# Tuning a minibinder against a TetR family regulator

The target is a TetR family transcriptional regulator from Hyphomicrobiales.

Target sequence: MSSKSKRPRDASATREAILAAAQRVFTEKGFDGAGLREIATEAGVNAALVNRYFTSKEGLFAEAVIPYMNLDSLLEGDCATFGKRAATYFCTKSYDGQHFDPTLAFLRSMGSPDVAPLLRVAADTAVIAKIARWLGGRNSKQRAALIAAQLIGLDLMRRVLQTEALSQAHQAKAILYATNSLQALVDDEI

Starting binder: MEERFEREDKRVKKKREIFRKAYKEYEEFKKENKDNGDPDEEVYQEFLRYLADEFEKFLEEEDE

Predicted complex (target, then binder):
Amino acid sequence: MSSKSKRPRDASATREAILAAAQRVFTEKGFDGAGLREIATEAGVNAALVNRYFTSKEGLFAEAVIPYMNLDSLLEGDCATFGKRAATYFCTKSYDGQHFDPTLAFLRSMGSPDVAPLLRVAADTAVIAKIARWLGGRNSKQRAALIAAQLIGLDLMRRVLQTEALSQAHQAKAILYATNSLQALVDDEI
Amino acid sequence: MEERFEREDKRVKKKREIFRKAYKEYEEFKKENKDNGDPDEEVYQEFLRYLADEFEKFLEEEDE
């Protein structure tokens, strides 16, 4: 009789440790900058074990990052308040640099030819389509895409580039203008 | 609050499973076509279409 296989919980915990390590490394370095050996070291496992659980770096990235890119909590509120809720969140949120940040992982990976097409599909179907179904009405896919564009643009300019016009000193103005712009897209005002 | 966390965690795990299965099938199909030559881009585009279809089914299930 062969040795006992690993308990299901032990294998699941190892898989989750690899995912958590990948999330941190992809946040810090993006897809192209991340190595499987580095992720294995961060997870406290050898690289062969990472390959056993995930088959490819692309598969690891898709499972570690893309499912966490969502606006579900903002979509659970009233359409009439979306602009204020989304603007407030995106103009005030912060990360300490030691956590998984799906938006940073996305922004740092979208230039990679290996995952950019995957990110496009995920954005279209898991993010933009979900917002569009929530909005409803005329041109909902275009309005949803423009909402997503403004929100990712806020993260890029405020958190990555750290432009002074969107700094904490100007937070109230940023929230005011972003609220109006986002809400106009929700309300379908031309 | 605790129910909201558990529901969101369940949604994320479902999305992860979609990606996991899709990549497993893609890697097997890519392996079977390794020596056929030029269709790597076409195989990848079929994978992306399959993934898009699975995510749209997932969204329909959430609406119901």

All structures and binding outcomes here are computer predictions, not measurements.

## 1. V12A+E62K

With V12A+E62K, predicted binding deteriorates relative to the starting design, our initial reference.

V12, on the binder's first helix, rests against target Y68, while E62, on the second, forms a salt bridge with target K130. Alanine offers less packing surface, and lysine turns an attraction into a likely repulsion. Either could be responsible, and the candidate has no reliable bound structure to tell us which.

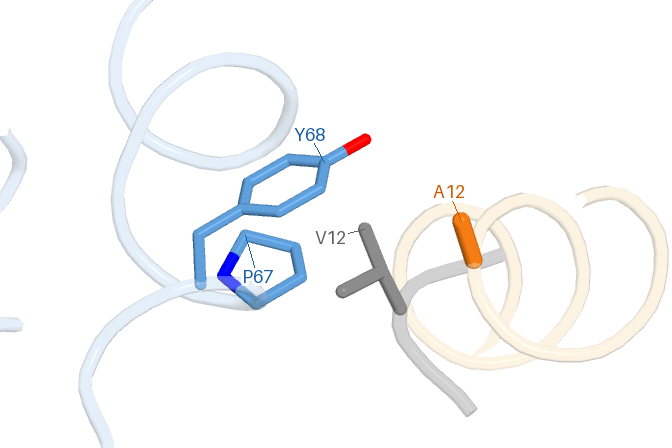
V12A near target P67 and Y68, with the old side chain in gray, the new one in orange and target residues in blue. Here and below, any dashes link polar atoms that lie close in one sampled model; the text counts only contacts that most of the models share.

## 2. R11E+F55N

Try R11E+F55N, and binding drops in the model.

Binder R11 pairs with target D72, though it also lies near the positive K130. Binder F55 leans on target T125. The mutations put an acid where D72 had a positive partner and trade an aromatic ring for a small amide. Both are plausible costs, but the placement of this candidate is too uncertain to separate them.

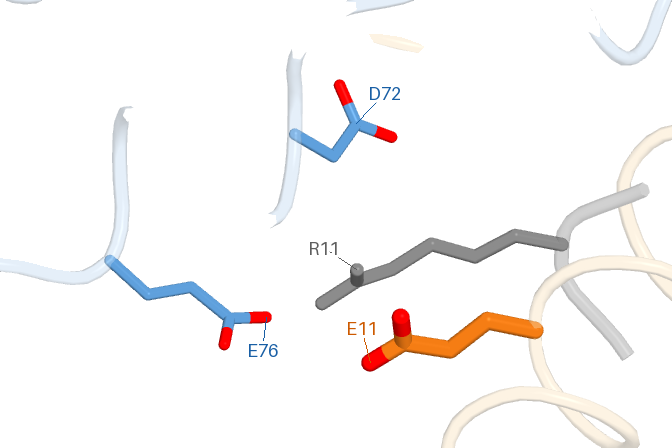
R11E with target D72 and E76.

## 3. V12Y

The computed verdict on V12Y is that it destabilizes binding.

Valine fits against target Y68, whereas the tyrosine version finds no convincing way to dock. A large ring probably needs more room than this spot offers.

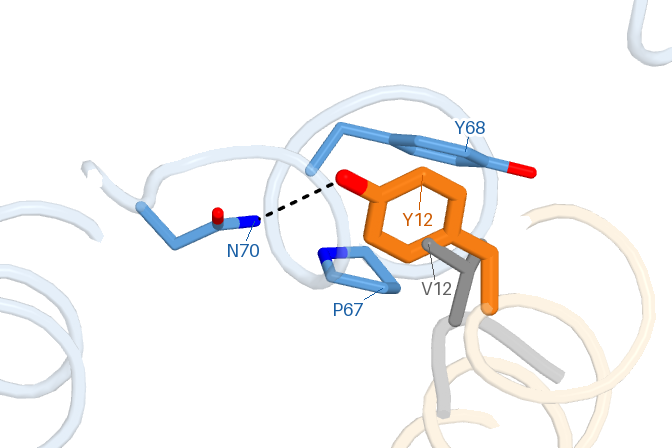
V12Y beside target P67, Y68 and N70.

## 4. D9E

For D9E, the prediction is a gain of affinity, and this candidate becomes the reference.

Neither acid at this first-helix position makes a lasting contact with the target, and binder F55 actually loses its contact with target T125. The interface doesn't explain the gain. Glutamate generally suits helices better than aspartate, so the benefit may lie within the binder itself.

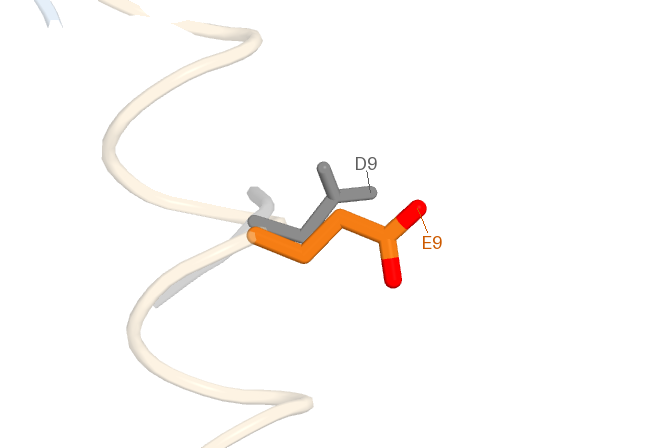
D9E, with no target residue close enough to draw.

## 5. R16L

R16L makes the binder's predicted hold much looser.

Binder R16 forms salt bridges with target E16 and E63 and lays its long chain against E63, P67 and Y68, despite the like charge of target R15 nearby. Leucine keeps some hydrophobic surface but has neither the charge nor the reach. Losing that combination probably explains why the model cannot settle on a bound arrangement.

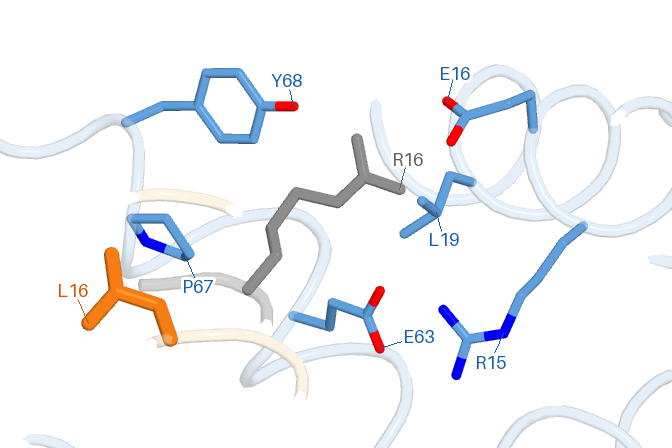
R16L laid onto the earlier design's pose, with target R15, E16, E63, P67 and Y68.

## 6. L48Y+E60D

Introducing L48Y+E60D lowers the expected affinity.

On the binder's second helix, L48 sits against target P117 and V121. Tyrosine keeps V121 but exchanges P117 for D124 and T125. Binder E60 only grazes target R133, whereas D60 forms a salt bridge with it.

Elsewhere, binder K15 pairs with target D72, Y44 hydrogen-bonds to target R120, and F19 swaps target A62 for A122. The bulkier ring may be shifting the binder into a poorer fit, though neither mutation is tested alone.

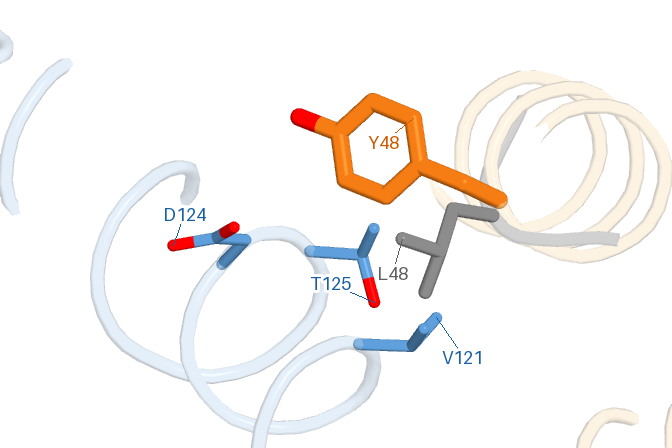
L48Y with target V121, D124 and T125, the old binder laid onto the new pose.

## 7. L59D

With L59D, the modelled association deteriorates sharply.

Binder L59 nestles against target A129, K130 and R133. An acid might look attractive beside those positive residues, yet no dependable complex emerges. Lysine and arginine also have long hydrocarbon stems, and covering that surface with leucine seems to matter more than offering an opposite charge.

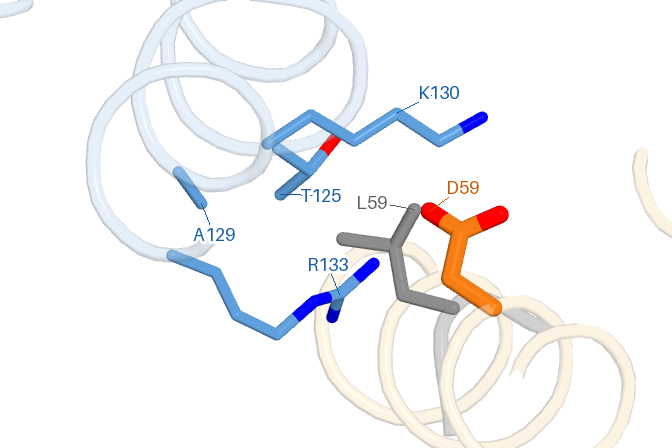
L59D among target T125, A129, K130 and R133.

## 8. F19W+D63M

Try F19W+D63M, and computed binding falls.

Binder F19 lies across target A62, E63, I66 and P67. Tryptophan keeps I66 and P67 but trades the others for V121 and A122. Near the binder's C-terminus, methionine gives up the salt bridge between D63 and target R133 and finds no stable replacement. Binder F55 regains target T125, while R11 loses a pairing with target E76. The displaced ring, the missing charge or both could account for the decline.

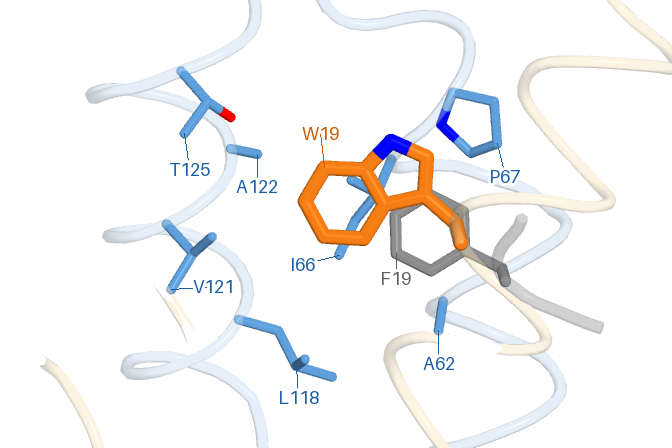
F19W with target A62, I66, P67, V121 and A122.

## 9. K15V+R16K

K15V+R16K is predicted to be strongly destabilizing for binding.

Binder K15 and R16 both touch target P67, and R16 also bridges to target E16 and E63. Valine shortens the former, while lysine keeps the latter's charge but lacks arginine's broad hydrogen-bonding tip. The candidate has no trustworthy pose. Charge alone may not suffice at position 16, although K15V could also be the cause.

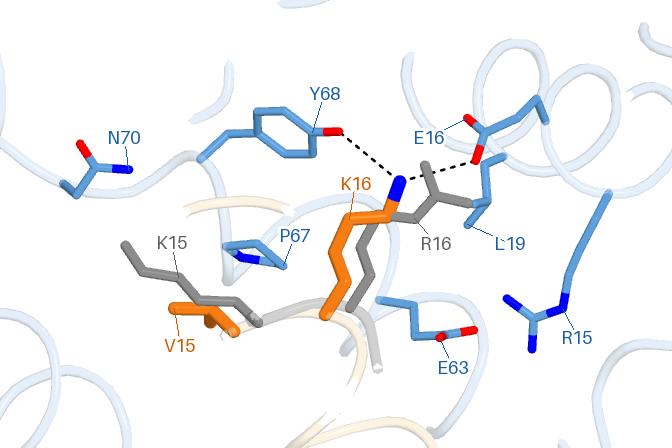
R16K and K15V near target E16, E63, P67 and Y68.

## 10. V12I+E41Q

For V12I+E41Q, the predicted outcome is higher affinity, so both mutations carry into the new reference.

Binder I12 touches target P67 and Y68, just as V12 does in the outgoing reference. Position 41, on the second helix, has no persistent target contact with either side chain, but nearby binder Y44 now rests on target E58. Isoleucine may fill its spot more snugly than valine without tyrosine's bulk, though the credit belongs to the pair.

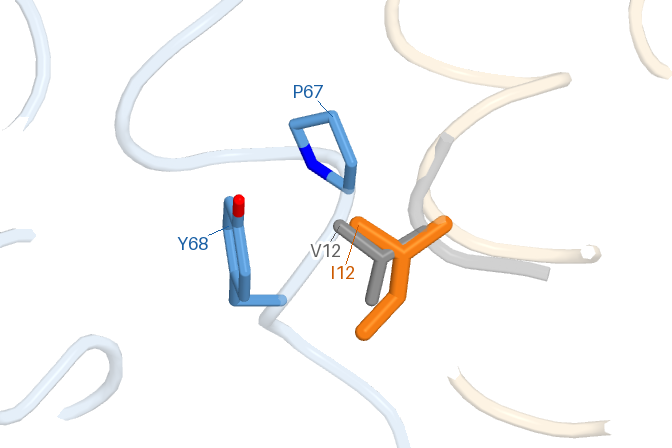
V12I against target P67 and Y68.

## 11. R16W+E56D

R16W+E56D leaves the modelled grip far looser.

Tryptophan could in principle cover target P67 and Y68, but it cannot reproduce binder R16's salt bridges to target E16 and E63. Binder E56, shortened here, only brushes target R133 to begin with. With no credible docked structure, the lost arginine is the likelier cause, in line with R16L.

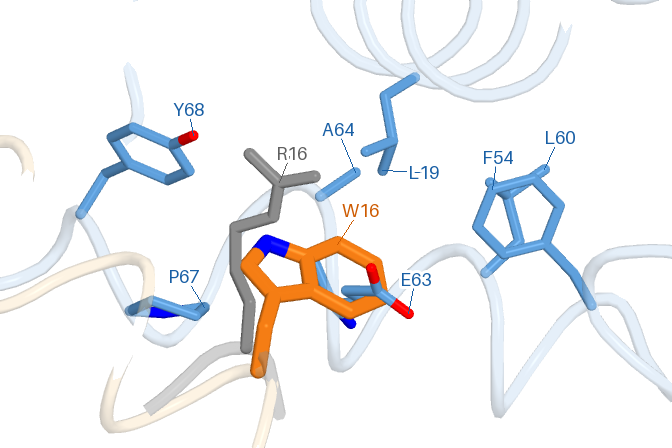
R16W laid onto the earlier design's pose, with target L19, E63, P67 and Y68.

## 12. K15R+E60D

Introducing K15R+E60D greatly lowers predicted affinity.

The binder's new R15 keeps lysine's contact with target P67 and adds a salt bridge to target D72, but also approaches the positive K130. Binder D60 again pairs with target R133. Meanwhile, binder Y23 and Y44 lose hydrogen bonds to target E58, and F19 leaves target A62. The new bridges may come at the expense of the fit around E58, and some added packing elsewhere doesn't compensate.

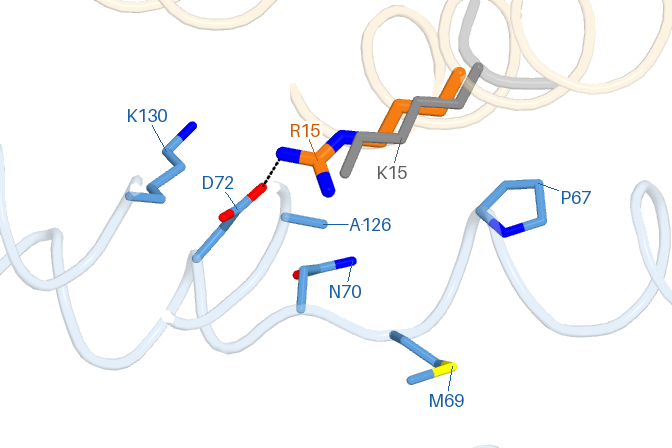
K15R with target P67, D72 and K130.

## 13. R20M+E62N

With R20M+E62N, binding appears much weaker in the model.

Binder R20 lies against target R15, so methionine might seem a way to keep the contact without the like charge. Asparagine, however, removes the salt bridge from binder E62 to target K130. The model cannot place this candidate with confidence, leaving the cause unresolved, although both candidates that alter E62 have fared worse.

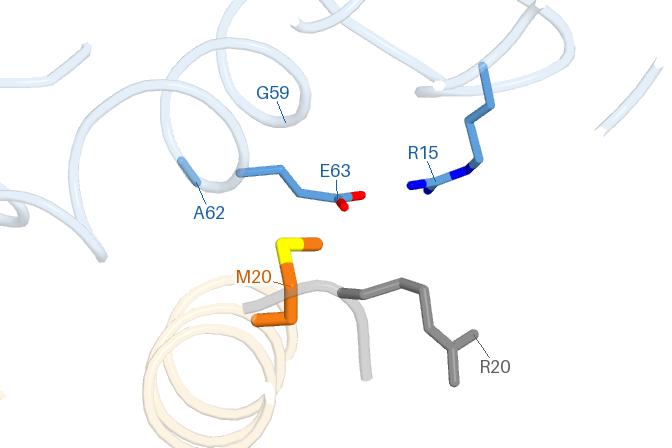
R20M near target R15, G59, A62 and E63.

## 14. Y26W

Try Y26W, and predicted binding declines.

Neither ring at this first-helix position consistently touches the target. Even so, binder Y44 loses target E58 and binder L59 loses target A129. The larger ring may disturb how the binder's helices sit together, an indirect effect the contacts can't confirm.

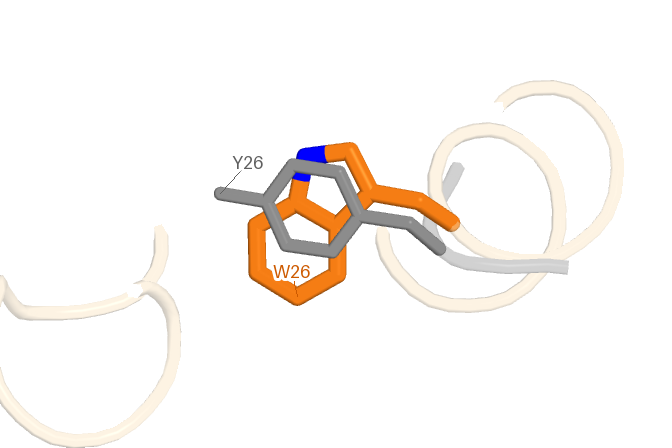
Y26W, with no target residue near enough to be drawn.

## 15. I18F+E46K

The computed verdict on I18F+E46K is that it stabilizes binding, and the candidate takes over as the reference.

Binder positions 18 and 46, one on each helix, have no sustained target contact before or after. Around them, binder F19 gains target L118, R20 settles against target E63, and Q41 hydrogen-bonds to target D114. Binder R16 lets go of E63, and Y23 loses its hydrogen bond to target E58. Together, the mutations may reseat the helices, but their separate roles are unknown.

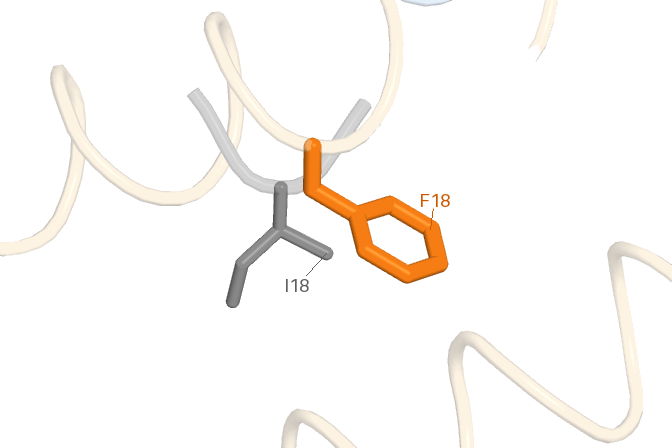
I18F, with no target residue close enough to show.

## 16. F55E

For F55E, the prediction is a large loss of affinity.

Binder F55 now occupies a hydrophobic patch formed by target I66, V121 and A122. Glutamate abandons it and only skims target T125. Binder R16 regains target E63, but F19, Q41 and Y44 lose their contacts with target L118, D114 and E58, respectively. The ring appears to be an anchor that a charged side chain cannot replace.

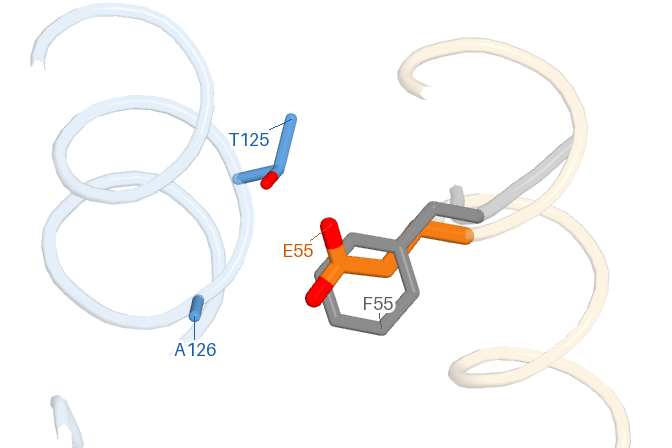
F55E with target T125 and A126, the old binder laid onto the new pose.

## The resulting design

The best design is candidate 15, carrying D9E+V12I+I18F+E41Q+E46K. It has a confidently modelled interface and is predicted to bind far better than the starting design.

Final binder: MEERFEREEKRIKKKREFFRKAYKEYEEFKKENKDNGDPDQEVYQKFLRYLADEFEKFLEEEDE

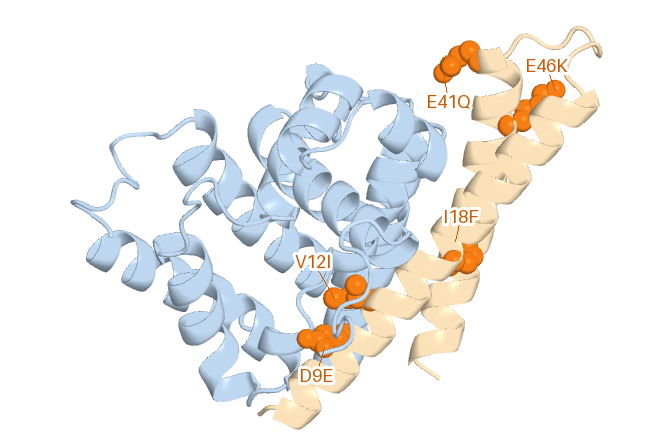
The whole final complex, with the target in pale blue, the binder in pale orange and side chains that differ from the start as orange spheres.

## What this target wants

The predictions favor a hydrophobic center. Binder F55 covers target I66, V121 and A122, while F19 covers A62, I66 and L118. Binder L48 sits on target P117 and L118, and L59 ends up against T125 and A126. Beside target P67 and Y68, binder position 12 does best with a medium, branched side chain.

Around that center, they favor arginine at binder position 16, reaching target E16 while lying along P67 and Y68. The best design also pairs binder R11 with target D72 and binder D63 with target K130 and R133. Binder Y23 and Y44 rest on target E58, and Q41 hydrogen-bonds to target D114.

The clearest things to avoid are acids at binder positions 55 and 59, replacing R16, and large rings at 12 or 26. Extra salt bridges are no guarantee of better predicted binding. Positions off the interface also deserve attention, since every improving candidate changes at least one residue with no steady target contact.